The target was a MADS-box domain-containing protein from Eucalyptus grandis.

Target sequence: MGRGKIVIRRIDNTTSRQVTFSKRRNGLLKKARELAILCDAEVGVVIFSSTGKLYDFASSSMSKVIERYDKLKEETDQSASPMAELKVLSTLPIF

Starting minibinder sequence: GLPVSVRIKDGDITVPAYVYFPSEESVERFKAIAKAEADKSDDDNDLAVKFLIATADEIDRALSQ

Structure prediction before any mutation:
């Protein structure tokens, strides 16, 4: 029973979207790594999936990338997270 | 060196990225690679291509004072 069944092999929309996102994500992360080597550049990338999963790459240190990025992004409203505020409090003294 | 930050959008996804270039040679290498990849890409929605183009544009903005 079930041995002769024709199974629908179409991937539903949810599964197809996940595979497509993974390939796009992996392509970006691979390119970021290549650029860090080819250009002698420090690269940091953060990707949030449509399902809210976090993926990231940093050629040096994610802490440094986040710190520099938060500094450059102060013009944008990103103060919704208490952890982001705690990180600001722990930043380097200016003088 | 030259710090650059961008936000790339891909559908409902926003991808923040930061790149630090230690020298003018690093910047020129990046811009050459970005142009080459953009010129030969068959997928203009490719996230890596979007990253390259956005970063090259931000370099030009940061340098053009």

All structures and binding outcomes here were computed, and none was measured.

The first mutant, with K to N at position 9 and V to T at position 19, was predicted to track the starting design closely. Binder position 9 had no steady contact either way. On the second strand, V19 had packed against target V43, whereas T19 made a backbone hydrogen bond with target Y69, perhaps an even trade. The starting design remained the parent sequence.

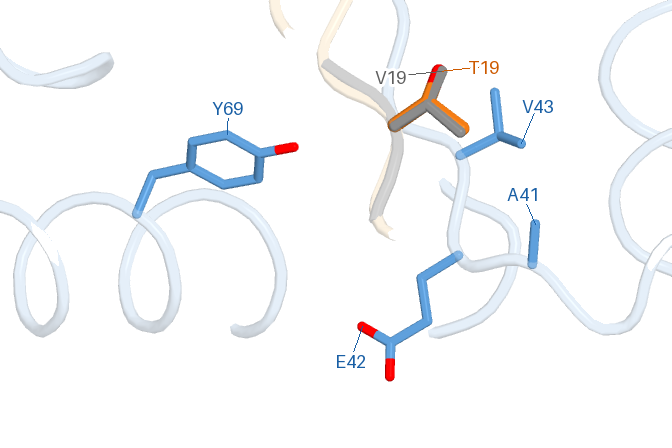
V to T at position 19, with the old side chain (gray) overlaid on the new (orange) near target V43 and Y69 (blue). Dashes in these pictures mark polar contacts in a single prediction; the text follows the consensus of the predictions, so the two can differ.

In predicted binding, V to M at position 15, Y to L at position 18 and F to K at position 51 were a large step backward. The mutant could not be placed reliably on the target. In the parent sequence, V15 and F51 shared target L28, and Y18 lay against target V65, R68 and L72. Burying a charge and losing two rings may have disrupted this packing.

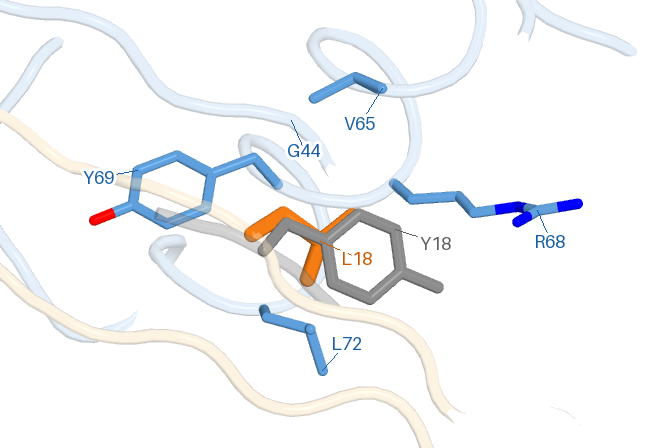
Y to L at position 18, superimposed on the parent pose beside target V65, R68 and L72.

With S to Y at position 5, A to I at position 17 and V to W at position 19 in place, modelled binding stayed level. Binder Y5 newly reached target Y69 and E85, I17 kept target V45, and W19 extended beyond target V43 to L35, A36 and A41. Binder F51 lost target L35, so the tryptophan may partly have displaced existing packing.

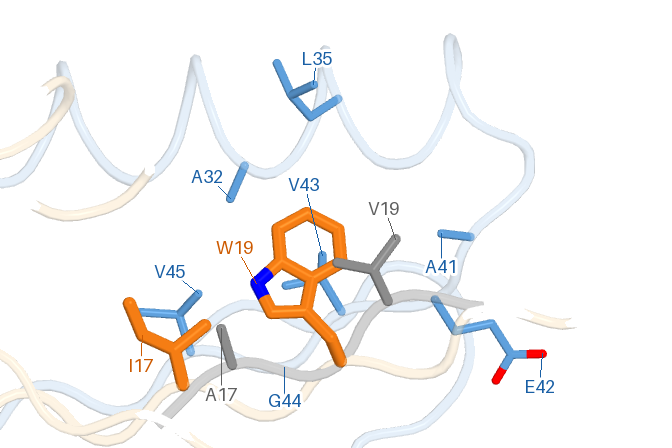
V to W at position 19 and A to I at position 17, near target L35, A41, V43 and V45.

R to S at position 7, S to E at position 26 and L to F at position 47 left predicted engagement comparable to the parent sequence's. Binder S7 gained target P82, and F47 added target F21. However, E26 gave up the serine's hydrogen bond to the target C39 backbone and brought negative charge near target D40, possibly cancelling those gains.

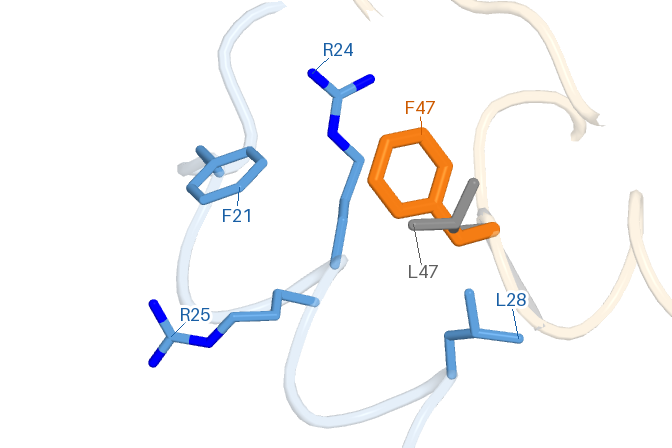
L to F at position 47, with the old binder overlaid, near target F21, R24 and L28.

With R to E at position 29, A to L at position 48 and F to H at position 51, the binder's predicted hold loosened sharply, and no dependable complex emerged. The original residues had covered target C39, K31, L28 and L35. Histidine may have been too polar for the two target leucines, or binder L48 too large beside target K31.

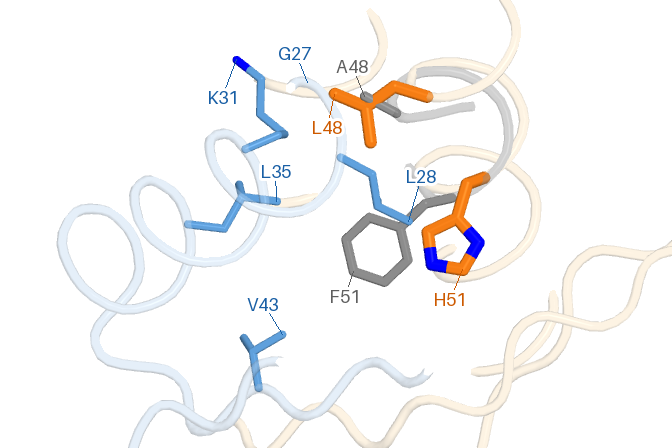
A to L at position 48 and F to H at position 51, set on the parent pose near target L28, K31 and L35.

For the mutant with S to R at position 26, A to R at position 48 and F to Y at position 51, predicted affinity sank far below that of the parent sequence. Its placement was uncertain. Binder R48 could have repelled target K31, and Y51 could have pushed a hydroxyl into the nonpolar patch that F51 had occupied.

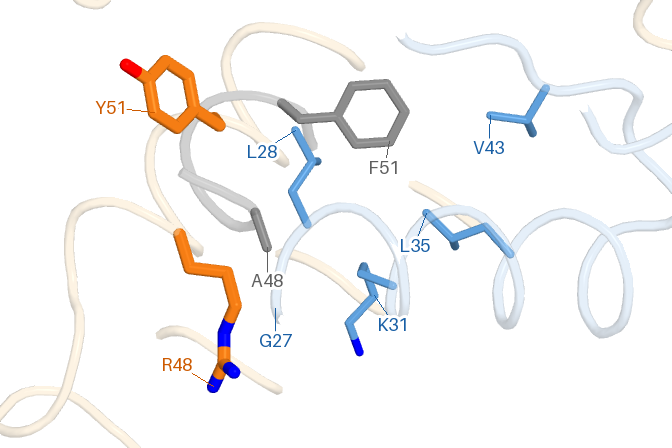
F to Y at position 51 and A to R at position 48, set on the parent pose near target L28, K31 and L35.

Carrying A to V at position 17 and S to H at position 26, the binder was predicted to underperform the parent sequence. V17 still touched target V45, while H26 exchanged the hydrogen bond to target C39 for contact with target D40. The E26 mutant had lost that bond without a net penalty, so the ring's fit seemed a likelier problem.

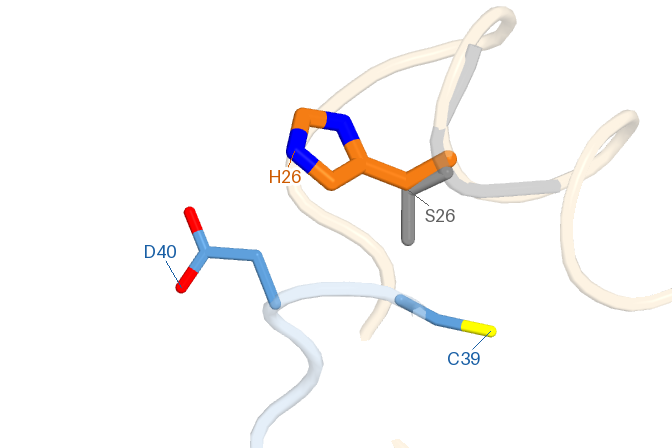
S to H at position 26, with the old binder overlaid, beside target C39 and D40.

In terms of computed binding, Y to N at position 20 with F to R at position 51 was a major setback, yielding no trustworthy pose. Binder Y20 had paired with and rested against target E42, and F51 had covered target L28 and L35. All four mutants replacing F51 had fared very poorly, implicating its nonpolar ring, although it was never changed alone.

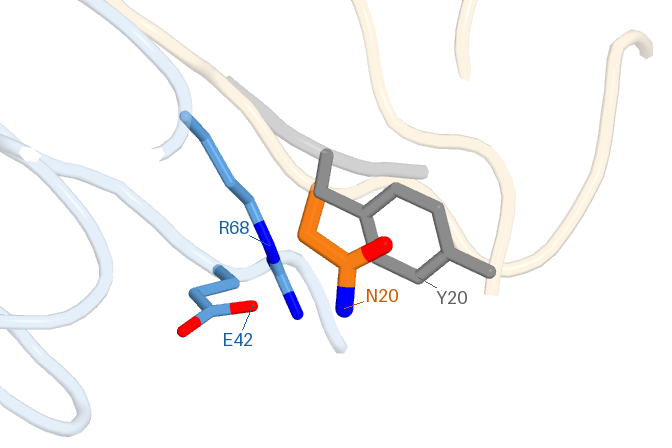
Y to N at position 20, superimposed on the parent pose near target E42 and R68.

With D to T at position 10 and S to W at position 26 in place, predicted binding fell. The binder lost its salt bridge to target R24 and its hydrogen bond to target C39. W26 spread over target L38, C39 and D40, but a bulky ring at this helix end apparently did not compensate.

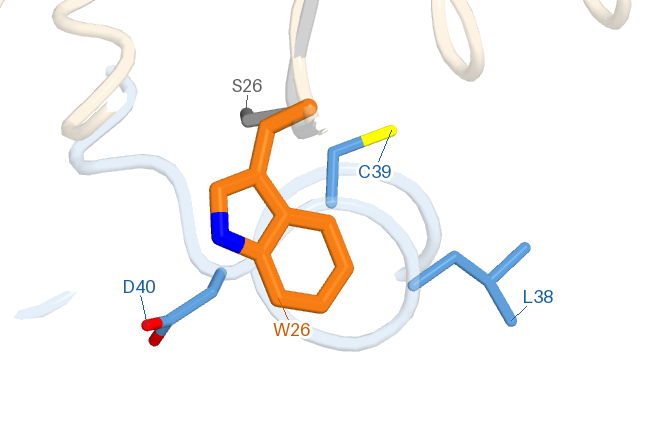
S to W at position 26, with the old binder overlaid, near target L38, C39 and D40.

The effect of P to Y at position 16 and Y to R at position 20 was improved predicted engagement. Both positions kept their backbone pairing, with target V46 and E42 respectively. Where proline had touched only target V46, Y16 reached target F48, Y69, A80, S81 and P82 and hydrogen-bonded to target E85. Binder R20 formed a salt bridge with target E42, though near the positive target R68. The ring's broad packing plausibly helped, but neither substitution was tested alone. This mutant became the parent sequence.

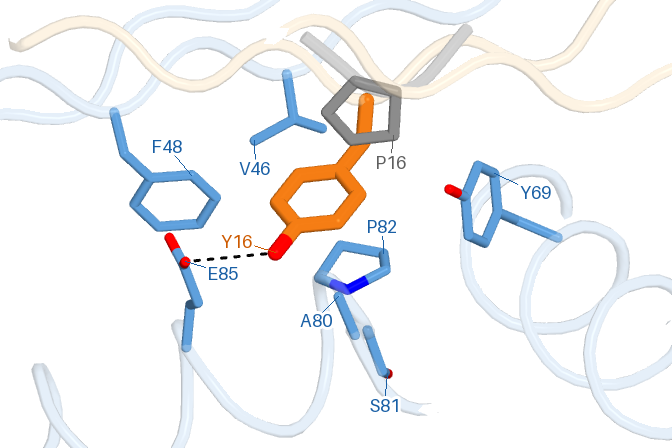
P to Y at position 16 among target V46, F48, Y69, P82 and E85.

With Y to F at position 16 and V to I at position 19, the modelled hold was essentially unchanged, and neither was kept. Binder F16 retained target F48, Y69 and P82 but lost A80, S81 and E85, while I19 still met target V43. This suggested that the ring mattered more than its hydroxyl.

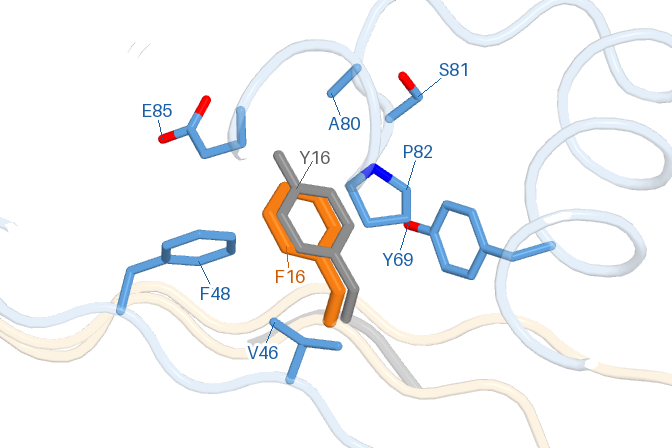
Y to F at position 16 near target F48, Y69, P82 and E85.

For the mutant with S to A at position 5, I to A at position 13 and A to T at position 48, predicted affinity rose above that of the parent sequence. Binder A5 kept target Y69 and L72 but dropped K73, and A13 kept target F21 while adding S49. Binder A48 had only grazed the target helix, whereas T48 hydrogen-bonded to its L28 backbone and rested on its K31. That closer fit may have contributed, although binder L52 lost its contacts with target K31 and L35. All three substitutions entered the parent sequence.

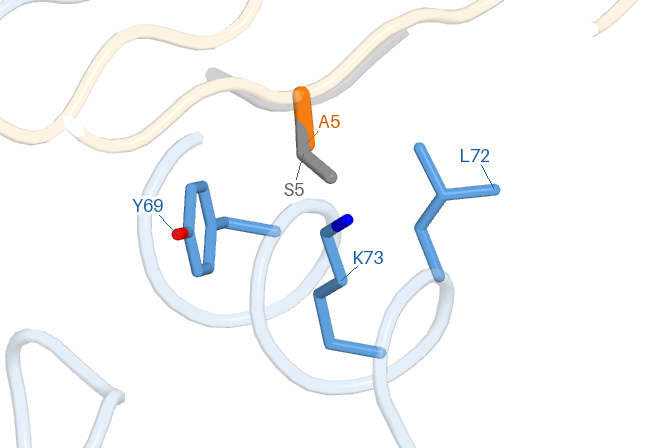
S to A at position 5 beside target Y69, L72 and K73.

With D to Y at position 10 and S to G at position 26 included, the binder was expected to match the parent sequence closely, and neither was adopted. Y10 lay against target F21 and R24 without the old salt bridge, but binder D43 now paired with target R24, perhaps compensating. G26 only brushed target C39, again suggesting that the serine's hydrogen bond was dispensable.

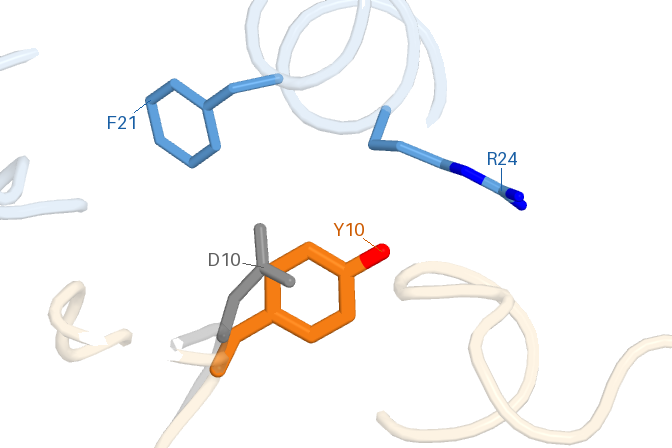
D to Y at position 10 near target F21 and R24.

In predicted binding, R to E at position 20, K to R at position 35 and E to D at position 37 were neither a gain nor a loss, so the parent sequence stood. Binder E20 bridged to target R68 while approaching target E42, reversing the arginine's attraction and repulsion. D37 preserved the salt bridge to target K31, and binder position 35 still had no stable contact.

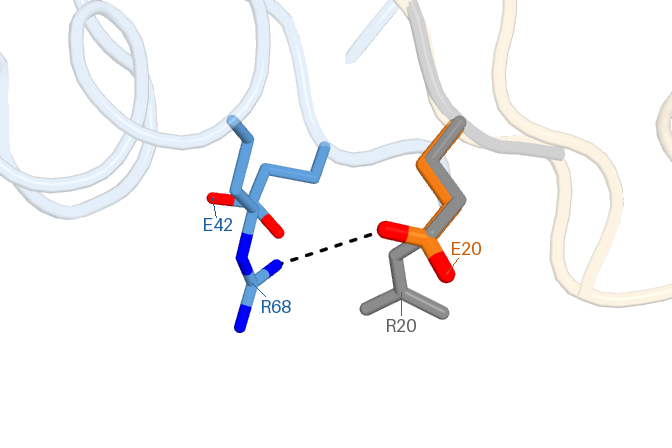
R to E at position 20 beside target E42 and R68.

With K to E at position 9, G to P at position 11 and R to E at position 20 in place, computed binding stayed level, and nothing was carried forward. Binder E20 repeated its exchange of partners, E9 made no lasting contact, and P11 skimmed target R17 and S50. Neighbouring binder D12 gained a salt bridge to target R24 and backbone pairing with target S50, while A13 lost target S49.

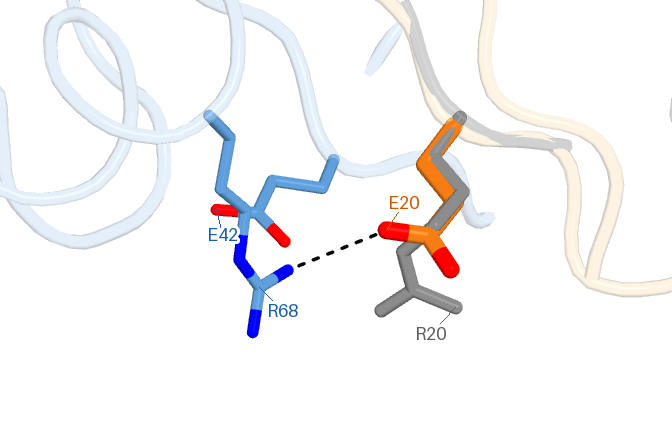
R to E at position 20 with target E42 and R68.

G to P at position 11 with N to G at position 45 greatly reduced predicted engagement, leaving no credible bound arrangement. Contacts did not explain this, since binder G11 had no steady partner and N45 only grazed target R24. P11 had been tolerated in the previous mutant, so G45 may have destabilized the loop leading into the binder's second helix.

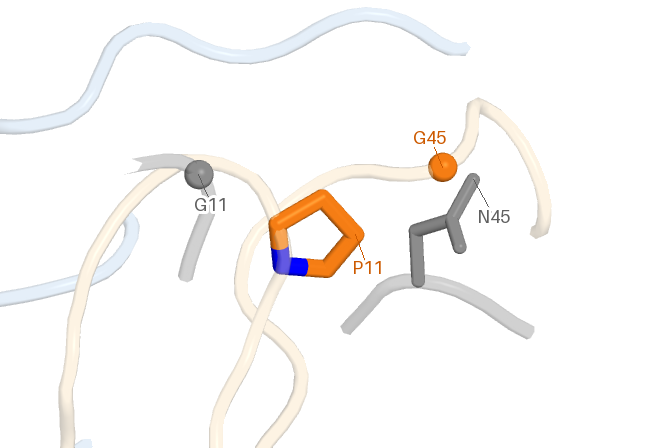
N to G at position 45 and G to P at position 11, superimposed on the parent pose.

The best design combined S to A at position 5, I to A at position 13, P to Y at position 16, Y to R at position 20 and A to T at position 48. Its interface was modelled confidently, and it was predicted to bind far better than the start.

Final sequence: GLPVAVRIKDGDATVYAYVRFPSEESVERFKAIAKAEADKSDDDNDLTVKFLIATADEIDRALSQ

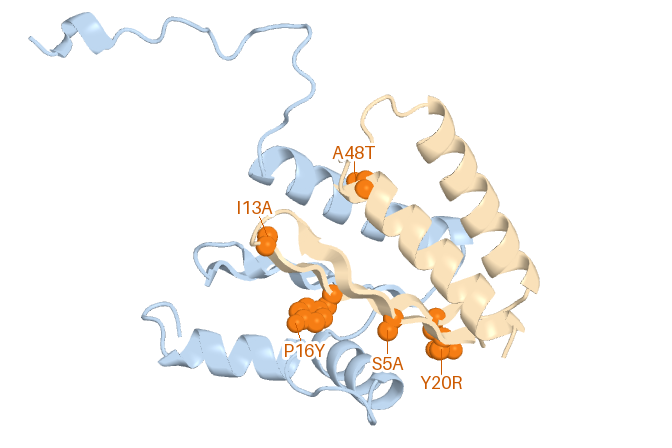
The final complex, with the target pale blue, the binder pale orange and the substituted side chains as orange spheres.

Overall, the predictions favored a binder strand paired with the target backbone at E42, G44, V46 and F48. That strand carried a nonpolar V15 against target L28 and I47, an aromatic ring at position 16 against target F48, Y69 and P82, and Y18 against target V65 and R68. Either charge suited binder position 20. On the binder's helices, the predictions favored F51 over target L28 and L35, with an acid at position 37 and a compact threonine at position 48 beside target K31. The threonine's gain came jointly with alanines at binder positions 5 and 13. They disfavored mutants with polar or charged replacements for F51, large residues at position 48, rings at position 26 or glycine at position 45, though each was seen only alongside other substitutions.